# A nanobody against a nuclear transport factor 2 family protein

The target is a nuclear transport factor 2 family protein from Acidimicrobiia, or possibly one domain of it: MTTDTTTTTTPAVDTSVVDAYLATWNETDPAARAELIERSLGADLWYRDPMLEADGLEAYDAMIAAVQAQFPGLVMRRTSDVDAHRDLVRFTWALDAPGAEPTIAGLDVAKFDADGRLHRIIGFVGEDVPGR

The starting binder is a nanobody of 116 residues: QVQLVESGGGLVQPRGSLRLSCAASGFTVSRAIMSWYRQAPGKEREMVSTIFGPGGTTNYSDSVKGRFTISRDNAKNTVYLHMNSLKPEDTAVYYCNAIYGSGNPWGQGTQVTVSS

Predicted structure:
């Protein structure tokens, strides 16, 4: 009996966690947003983009609420597949809002913690994604 | 030391125009979410317009769309609100606001009065 060796690539990360994170930008109900945050983000979150920063989940939630107040009806959407290796992910996104011009686009790099939540998120803004 | 200083308010006739300025110091306006809010007598403060991001994405409340334009001058570190077709309902104190990093400073406000 020969051993059948089949290389199976199992995703190291659950991409639904990325979509739950992105959904926090769209969820305006504080209780429902808290559930998305708890599902997707680690308590030691370190979030940085060119304009905003948050350390921990309370600061992150306050940041989201402040942005939503300034952009009523904003819609965050993922615009690429989730590119993953090890415990790292990369994806692009777009943020639209009624009356907002031009559309904001960007790229995030994020890291999962041992519990499968994102705890480091680094955002870049712009349509220019360096060649890979 | 973070500071926002509004100017350019005043008395204007209906259908007139004004330009408000918000001069910022202690941070760079292009790296912030910059907003104008207004508060009329006896009313809650409300968002008027916002500008942010490298491309200068803008947003407007429904009550001012098509009449007001937000812009910024990065060299002067200043944000403007160009107000056209003014109505008595636009009478309010106008405030500049920024979200930058973890900070959320406000200016002291500038009065706009549209005569009836």

Residues are numbered sequentially along each chain, not by an antibody scheme. The site on the target takes in a helix bearing Ala66 and Gln70, the neighboring Phe71 and Pro72, the stretch from Pro50 to Glu53, a loop leading into Ile104, and Val125 on a strand. Every structure and every change in binding here is computed, not measured. Each variant is built on, and compared with, the best design so far, which we call the working design.

## 1. Ile99Leu

The binder's Ile99, in CDR3, rests against Ala66 and Gln70 of the target helix. Would the binder bind better or worse after Ile99Leu?

Better, the prediction says, and this becomes the working design. Leucine keeps both contacts and adds the target's Val67, probably because branching farther from the backbone suits the helix surface. Other contacts shift too: the binder's Tyr37 meets Gln70, for instance, while its Pro54 leaves Val125.

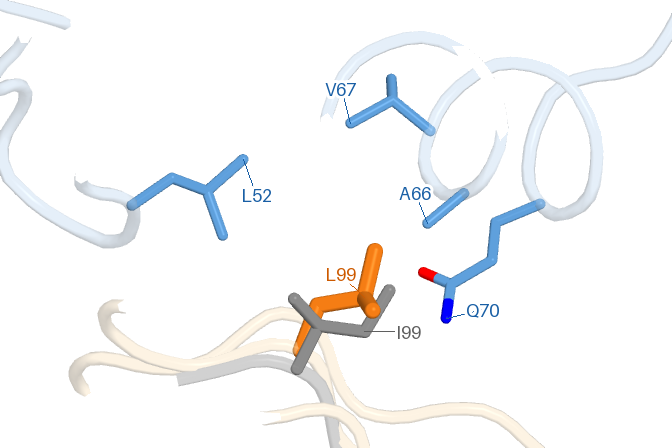
Ile99Leu beside the target's Leu52, Ala66, Val67 and Gln70, with the old side chain in gray, the new one in orange and target residues in blue. Each close-up shows one of several predicted models, with close polar atoms joined by dashes; some don't hold up in repeat predictions, and the text doesn't count them.

## 2. Arg31Ser

In the working design, Arg31 of CDR1 only grazes the target's Pro50 and Met51. Does Arg31Ser improve binding?

No, it is predicted to be roughly neutral, so arginine stays. Serine brushes the same residues, although the binder's Ile33 loses touch with Met51. The long, charged side chain seems to contribute little here.

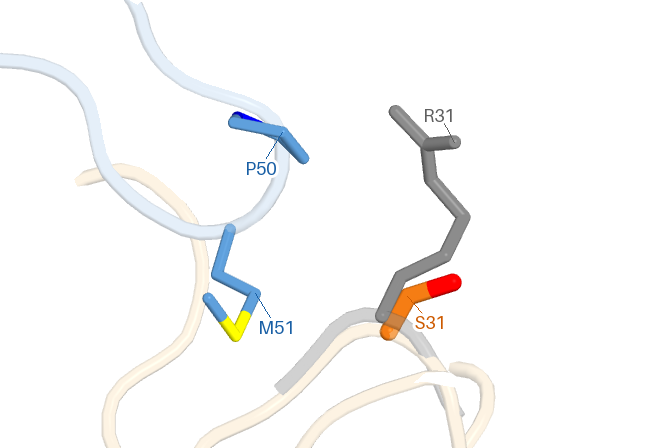
Arg31Ser with the target's Pro50 and Met51.

## 3. Tyr100Leu

The binder's Tyr100, in CDR3, makes only glancing contact with the target's Met51 and Leu52. Does the Tyr100Leu variant enhance binding?

No, it sharply reduces predicted binding and is dropped. The variant cannot be placed on the target with confidence, so there are no new contacts to read. Tyrosine's faint contacts do not explain the loss; perhaps the ring supports the shape of CDR3.

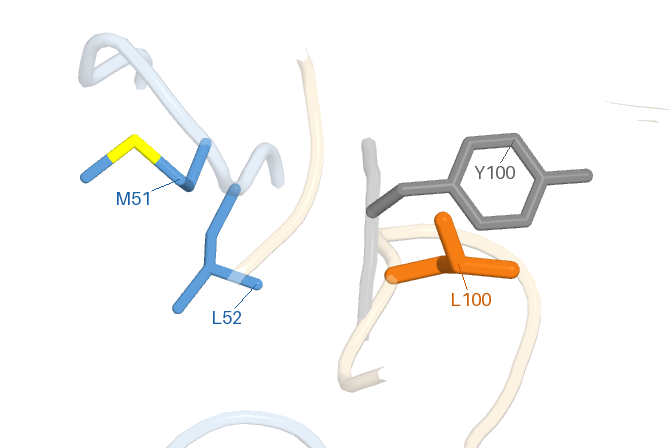
Tyr100Leu with the target's Met51 and Leu52.

## 4. Gly101Thr

Gly101 of CDR3 forms backbone-to-backbone hydrogen bonds with the target's Met51 and Glu53. Before we order Gly101Thr, tell me: does it hurt binding?

Yes, predicted binding suffers badly, and glycine stays. Again no reliable bound arrangement emerges. Backbone pairing brings two chains very close, so a branched side chain may not fit, or the loop may need a conformation that glycine adopts more easily.

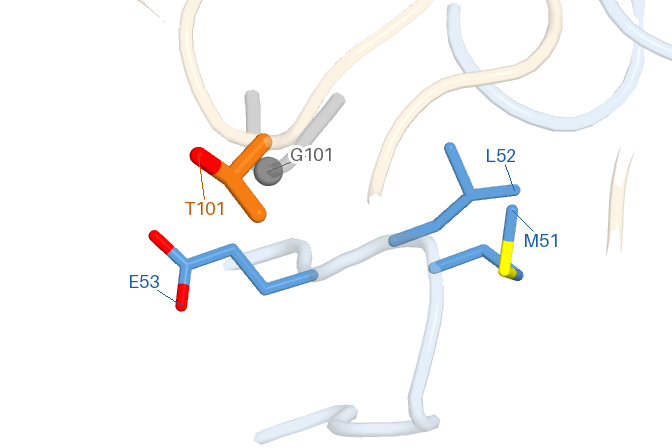
Gly101Thr with the target's Met51, Leu52 and Glu53.

## 5. Thr57Ile

Over in CDR2, Thr57 lies against the target's Pro102 and Ile104. What happens to binding in the Thr57Ile variant?

It likely stays put, and we keep threonine. Isoleucine touches the same two residues. Both side chains branch at the beta carbon, and in this setting that shared shape may matter more than the hydroxyl.

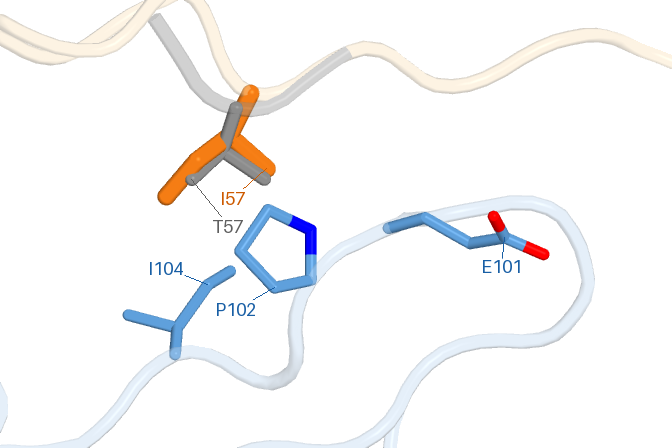
Thr57Ile with the target's Glu101, Pro102 and Ile104.

## 6. Gly101Ser

Return to the binder's Gly101, paired with the backbone of the target's Met51 and Glu53. Would binding be better or worse after Gly101Ser?

Worse, according to the model, so it is set aside. Serine keeps both hydrogen bonds and leans on Glu53, while the binder's Leu99 picks up the target's Leu52. These added contacts do not account for a loss, but even a small side chain may strain this part of the loop.

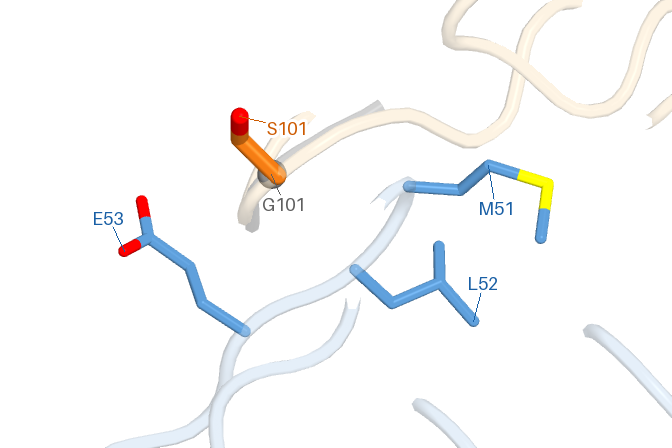
Gly101Ser with the target's Met51, Leu52 and Glu53.

## 7. Ser35Asp

The binder's Ser35, in CDR1, sits against the target's Gln70 and hydrogen-bonds to it. Does Ser35Asp improve binding?

No, it makes predicted binding worse, and serine remains. Aspartate still touches Gln70, but the hydrogen bond is gone, and new contacts from the binder's Thr57 to the target's Glu101 and Pro102 do not compensate. A charged carboxylate cannot donate a hydrogen bond and is costly to shield from water; either could be the trouble.

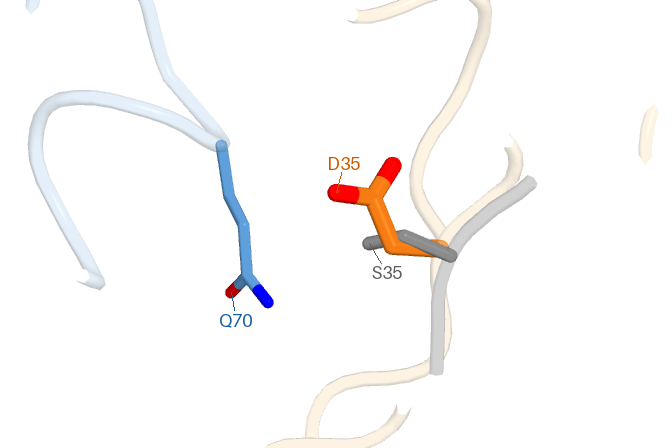
Ser35Asp with the target's Gln70.

## 8. Ser35Thr

Stay with the binder's Ser35 and its hydrogen bond to the target's Gln70. Does the Ser35Thr variant enhance binding?

No, computed binding is essentially unaltered, and so is the working design. Threonine preserves both the hydrogen bond and the packing against Gln70. Its hydroxyl presumably does the same job, with the extra methyl tolerated but unrewarded.

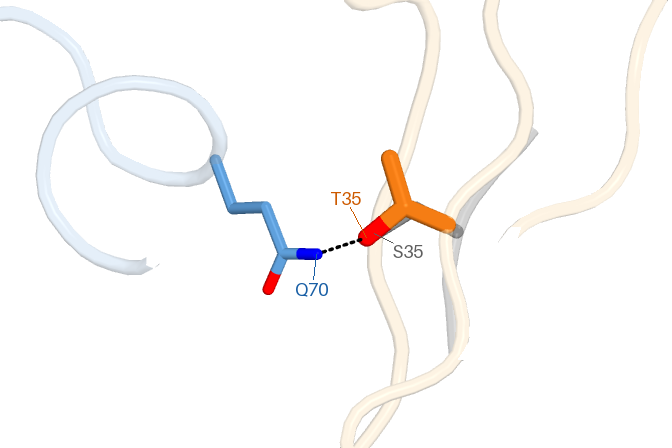
Ser35Thr with the target's Gln70.

## 9. Ala32Gly

Ala32 of CDR1 scarcely reaches the target's Met51. If we are about to order Ala32Gly, should we expect it to hurt binding?

No, it is essentially neutral in the prediction, and alanine is retained. Glycine is just as marginally in touch with Met51, which suggests that the methyl group does little at the interface.

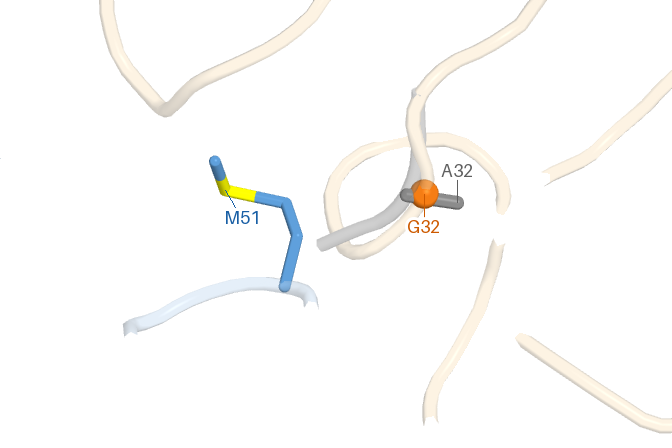
Ala32Gly with the target's Met51.

## 10. Thr57Leu

The binder's Thr57 still contacts the target's Pro102 and Ile104. What happens to binding with Thr57Leu?

It likely goes down, so threonine stays. Leucine holds on to Ile104 but loses Pro102. Since its isomer isoleucine keeps both, shape seems to be the issue: leucine lacks the branch near the backbone that may help reach the proline.

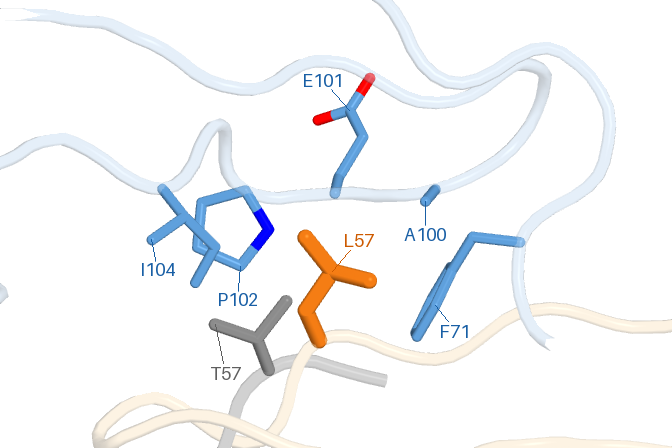
Thr57Leu with the target's Phe71, Ala100, Glu101, Pro102 and Ile104.

## 11. Ser35Asn

Consider again the binder's Ser35, hydrogen-bonded to the target's Gln70. Would the binder do better or worse after Ser35Asn?

Neither: predicted binding is similar, and the mutation is not carried forward. Asparagine both touches Gln70 and hydrogen-bonds to it. It is nearly the size of aspartate, so the position appears to care less about bulk than about having an uncharged group that can donate a hydrogen bond.

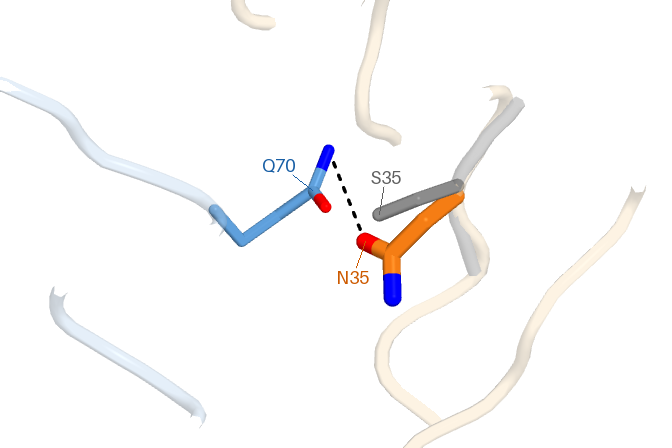
Ser35Asn with the target's Gln70.

## 12. Thr57Asp

The binder's Thr57 spans the target's Pro102 and Ile104, both nonpolar. Does Thr57Asp improve binding?

No, modelled binding gets worse, and the variant is discarded. Aspartate keeps Pro102 but loses Ile104, and a new hydrogen bond from the binder's Lys65 to the backbone of the target's Gly99 does not rescue it. A carboxylate is probably a poor match for this surface, especially with the target's Glu101 nearby.

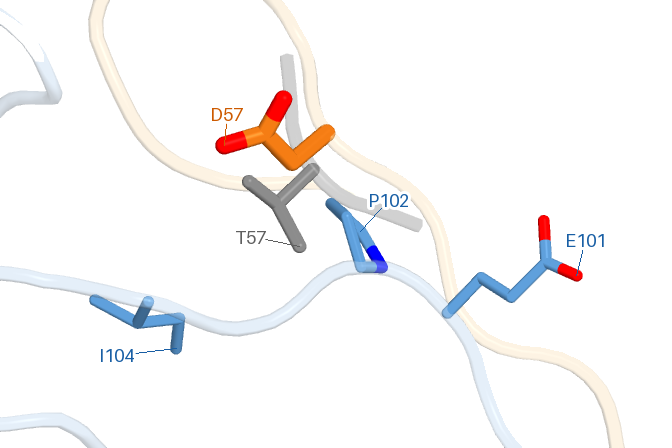
Thr57Asp with the target's Glu101, Pro102 and Ile104.

## 13. Pro54Leu

Pro54 of CDR2 has no lasting contact with the target in the working design. Does the Pro54Leu variant enhance binding?

Yes, it greatly enhances predicted binding, and it becomes the working design. Leucine reaches the target's Pro50 and Val125, plausibly covering nonpolar surface that proline leaves open.

Removing proline's ring may also let CDR2 settle differently. The binder's Thr57 now touches the target's Ala100 and Glu101 and hydrogen-bonds to the Pro102 backbone. Meanwhile the binder's Ile33 lets go of Leu52, and its Asn59 loses a hydrogen bond to Ala100.

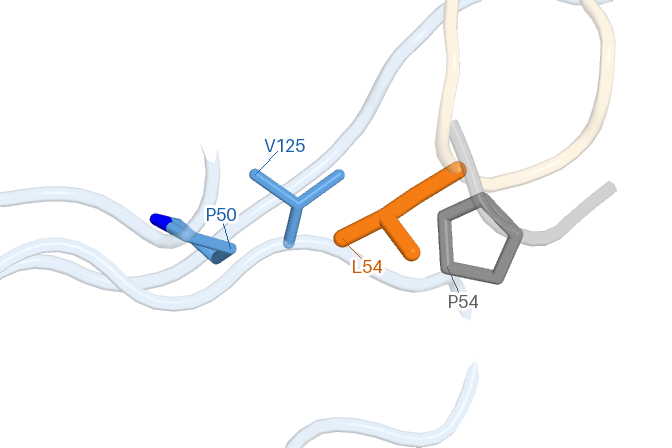
Pro54Leu with the target's Pro50 and Val125.

## 14. Leu99Phe

The binder's Leu99 lies along Ala66, Val67 and Gln70 of the target helix. Before Leu99Phe goes on the order sheet, does it hurt binding?

Yes, severely, by the prediction, so leucine stays. Phenylalanine keeps Ala66 but trades Val67 and Gln70 for the target's Leu52 and Met63. The binder's Ser35 also stops packing against Gln70, though its Ile33 regains Leu52. The ring seems too bulky for leucine's place and may unsettle the grip on Gln70.

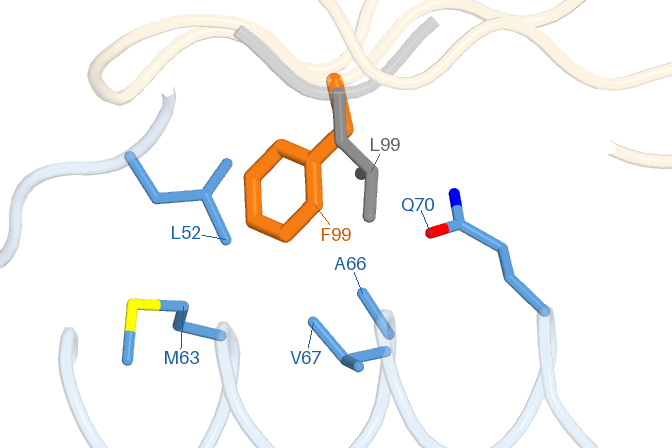
Leu99Phe with the target's Leu52, Met63, Ala66, Val67 and Gln70.

## 15. Thr57Ile with Leu54 in place

The binder's Thr57 now touches the target's Ala100, Glu101, Pro102 and Ile104, and hydrogen-bonds to the Pro102 backbone. What happens to binding with Thr57Ile this time?

It likely goes down, and threonine is kept. Isoleucine contacts the target's Phe71, Ala100 and Ile104, giving up Glu101, Pro102 and the hydrogen bond. The binder's Phe52 gains the target's Leu95, but its Met47 loses Gln70 and Pro72, and its Ser35 no longer packs against Gln70. The same mutation is neutral in variant 5, probably because the hydroxyl has no bond to the target to lose there.

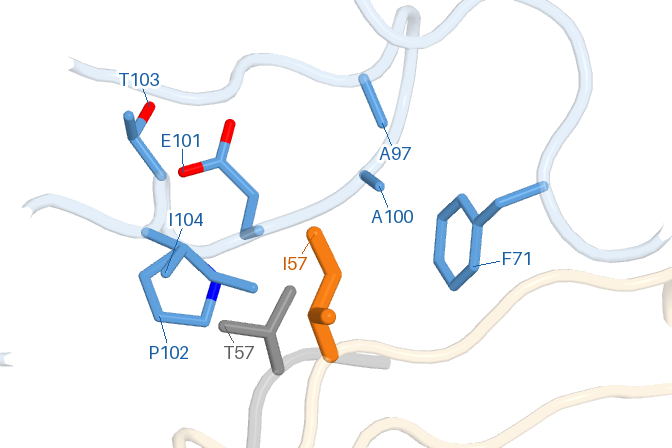
Thr57Ile with the target's Phe71, Ala97, Ala100, Glu101, Pro102, Thr103 and Ile104.

## 16. Gly101Trp

The binder's Gly101 remains paired with the backbone of the target's Met51 and Glu53. Would binding be better or worse after Gly101Trp?

Far worse, the model indicates, so glycine stays. Tryptophan presses against the target's Leu52 and Glu53 and keeps the bond to Met51, but loses the one to Glu53. New contacts from the binder's Tyr37 to Ala69 and Leu99 to Leu52 do not make up for it. Serine, threonine and tryptophan all fare worse, suggesting that this position needs glycine's small size or flexibility.

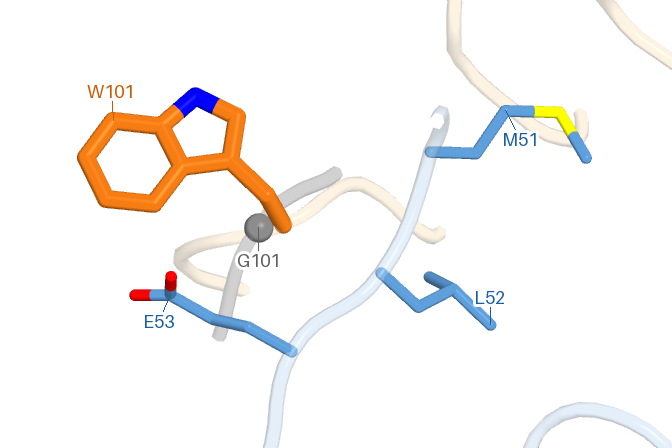
Gly101Trp with the target's Met51, Leu52 and Glu53.

## What this target wants

The best design overall carries Pro54Leu + Ile99Leu. It is predicted to bind far better than the starting nanobody, and its interface is modelled with confidence.

Its sequence is: QVQLVESGGGLVQPRGSLRLSCAASGFTVSRAIMSWYRQAPGKEREMVSTIFGLGGTTNYSDSVKGRFTISRDNAKNTVYLHMNSLKPEDTAVYYCNALYGSGNPWGQGTQVTVSS

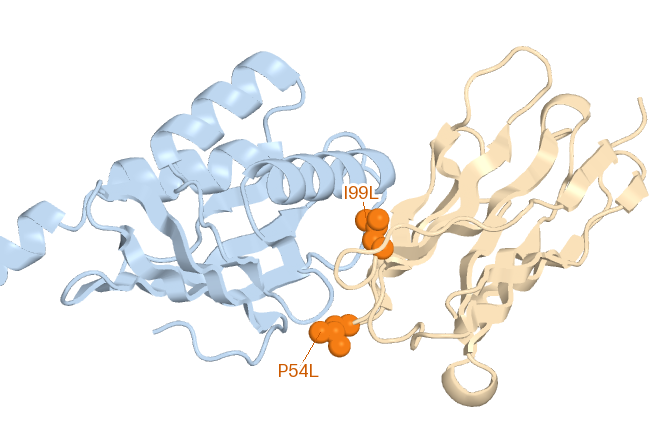
The whole final complex, with the target in pale blue, the binder in pale orange and the side chains that differ from the start as orange spheres.

The predictions favor leucine at two binder positions: 54, against the target's Pro50 and Val125, and 99, along Ala66, Val67 and Gln70. They favor threonine at 57, where it can both pack against the target and hydrogen-bond to the Pro102 backbone. Position 35 suits a small, uncharged partner for Gln70, whether serine, threonine or asparagine. CDR3 does best keeping Tyr100, along with Gly101 for backbone pairing with Met51 and Glu53.

The binder's Met47, Thr50, Asn59 and Asn97 also gather around the target's Gln70, its Phe52 meets Met51, Phe71 and Ile104, and its Thr58 pairs with the Glu101 backbone, though no variant tests these positions. Trimming the binder's side chain at 31 or 32 makes little difference where tried.

On the binder, the predictions argue against aspartate at 35 or 57, a purely hydrophobic replacement for Thr57, phenylalanine at 99, leucine at 100 and adding a side chain at 101.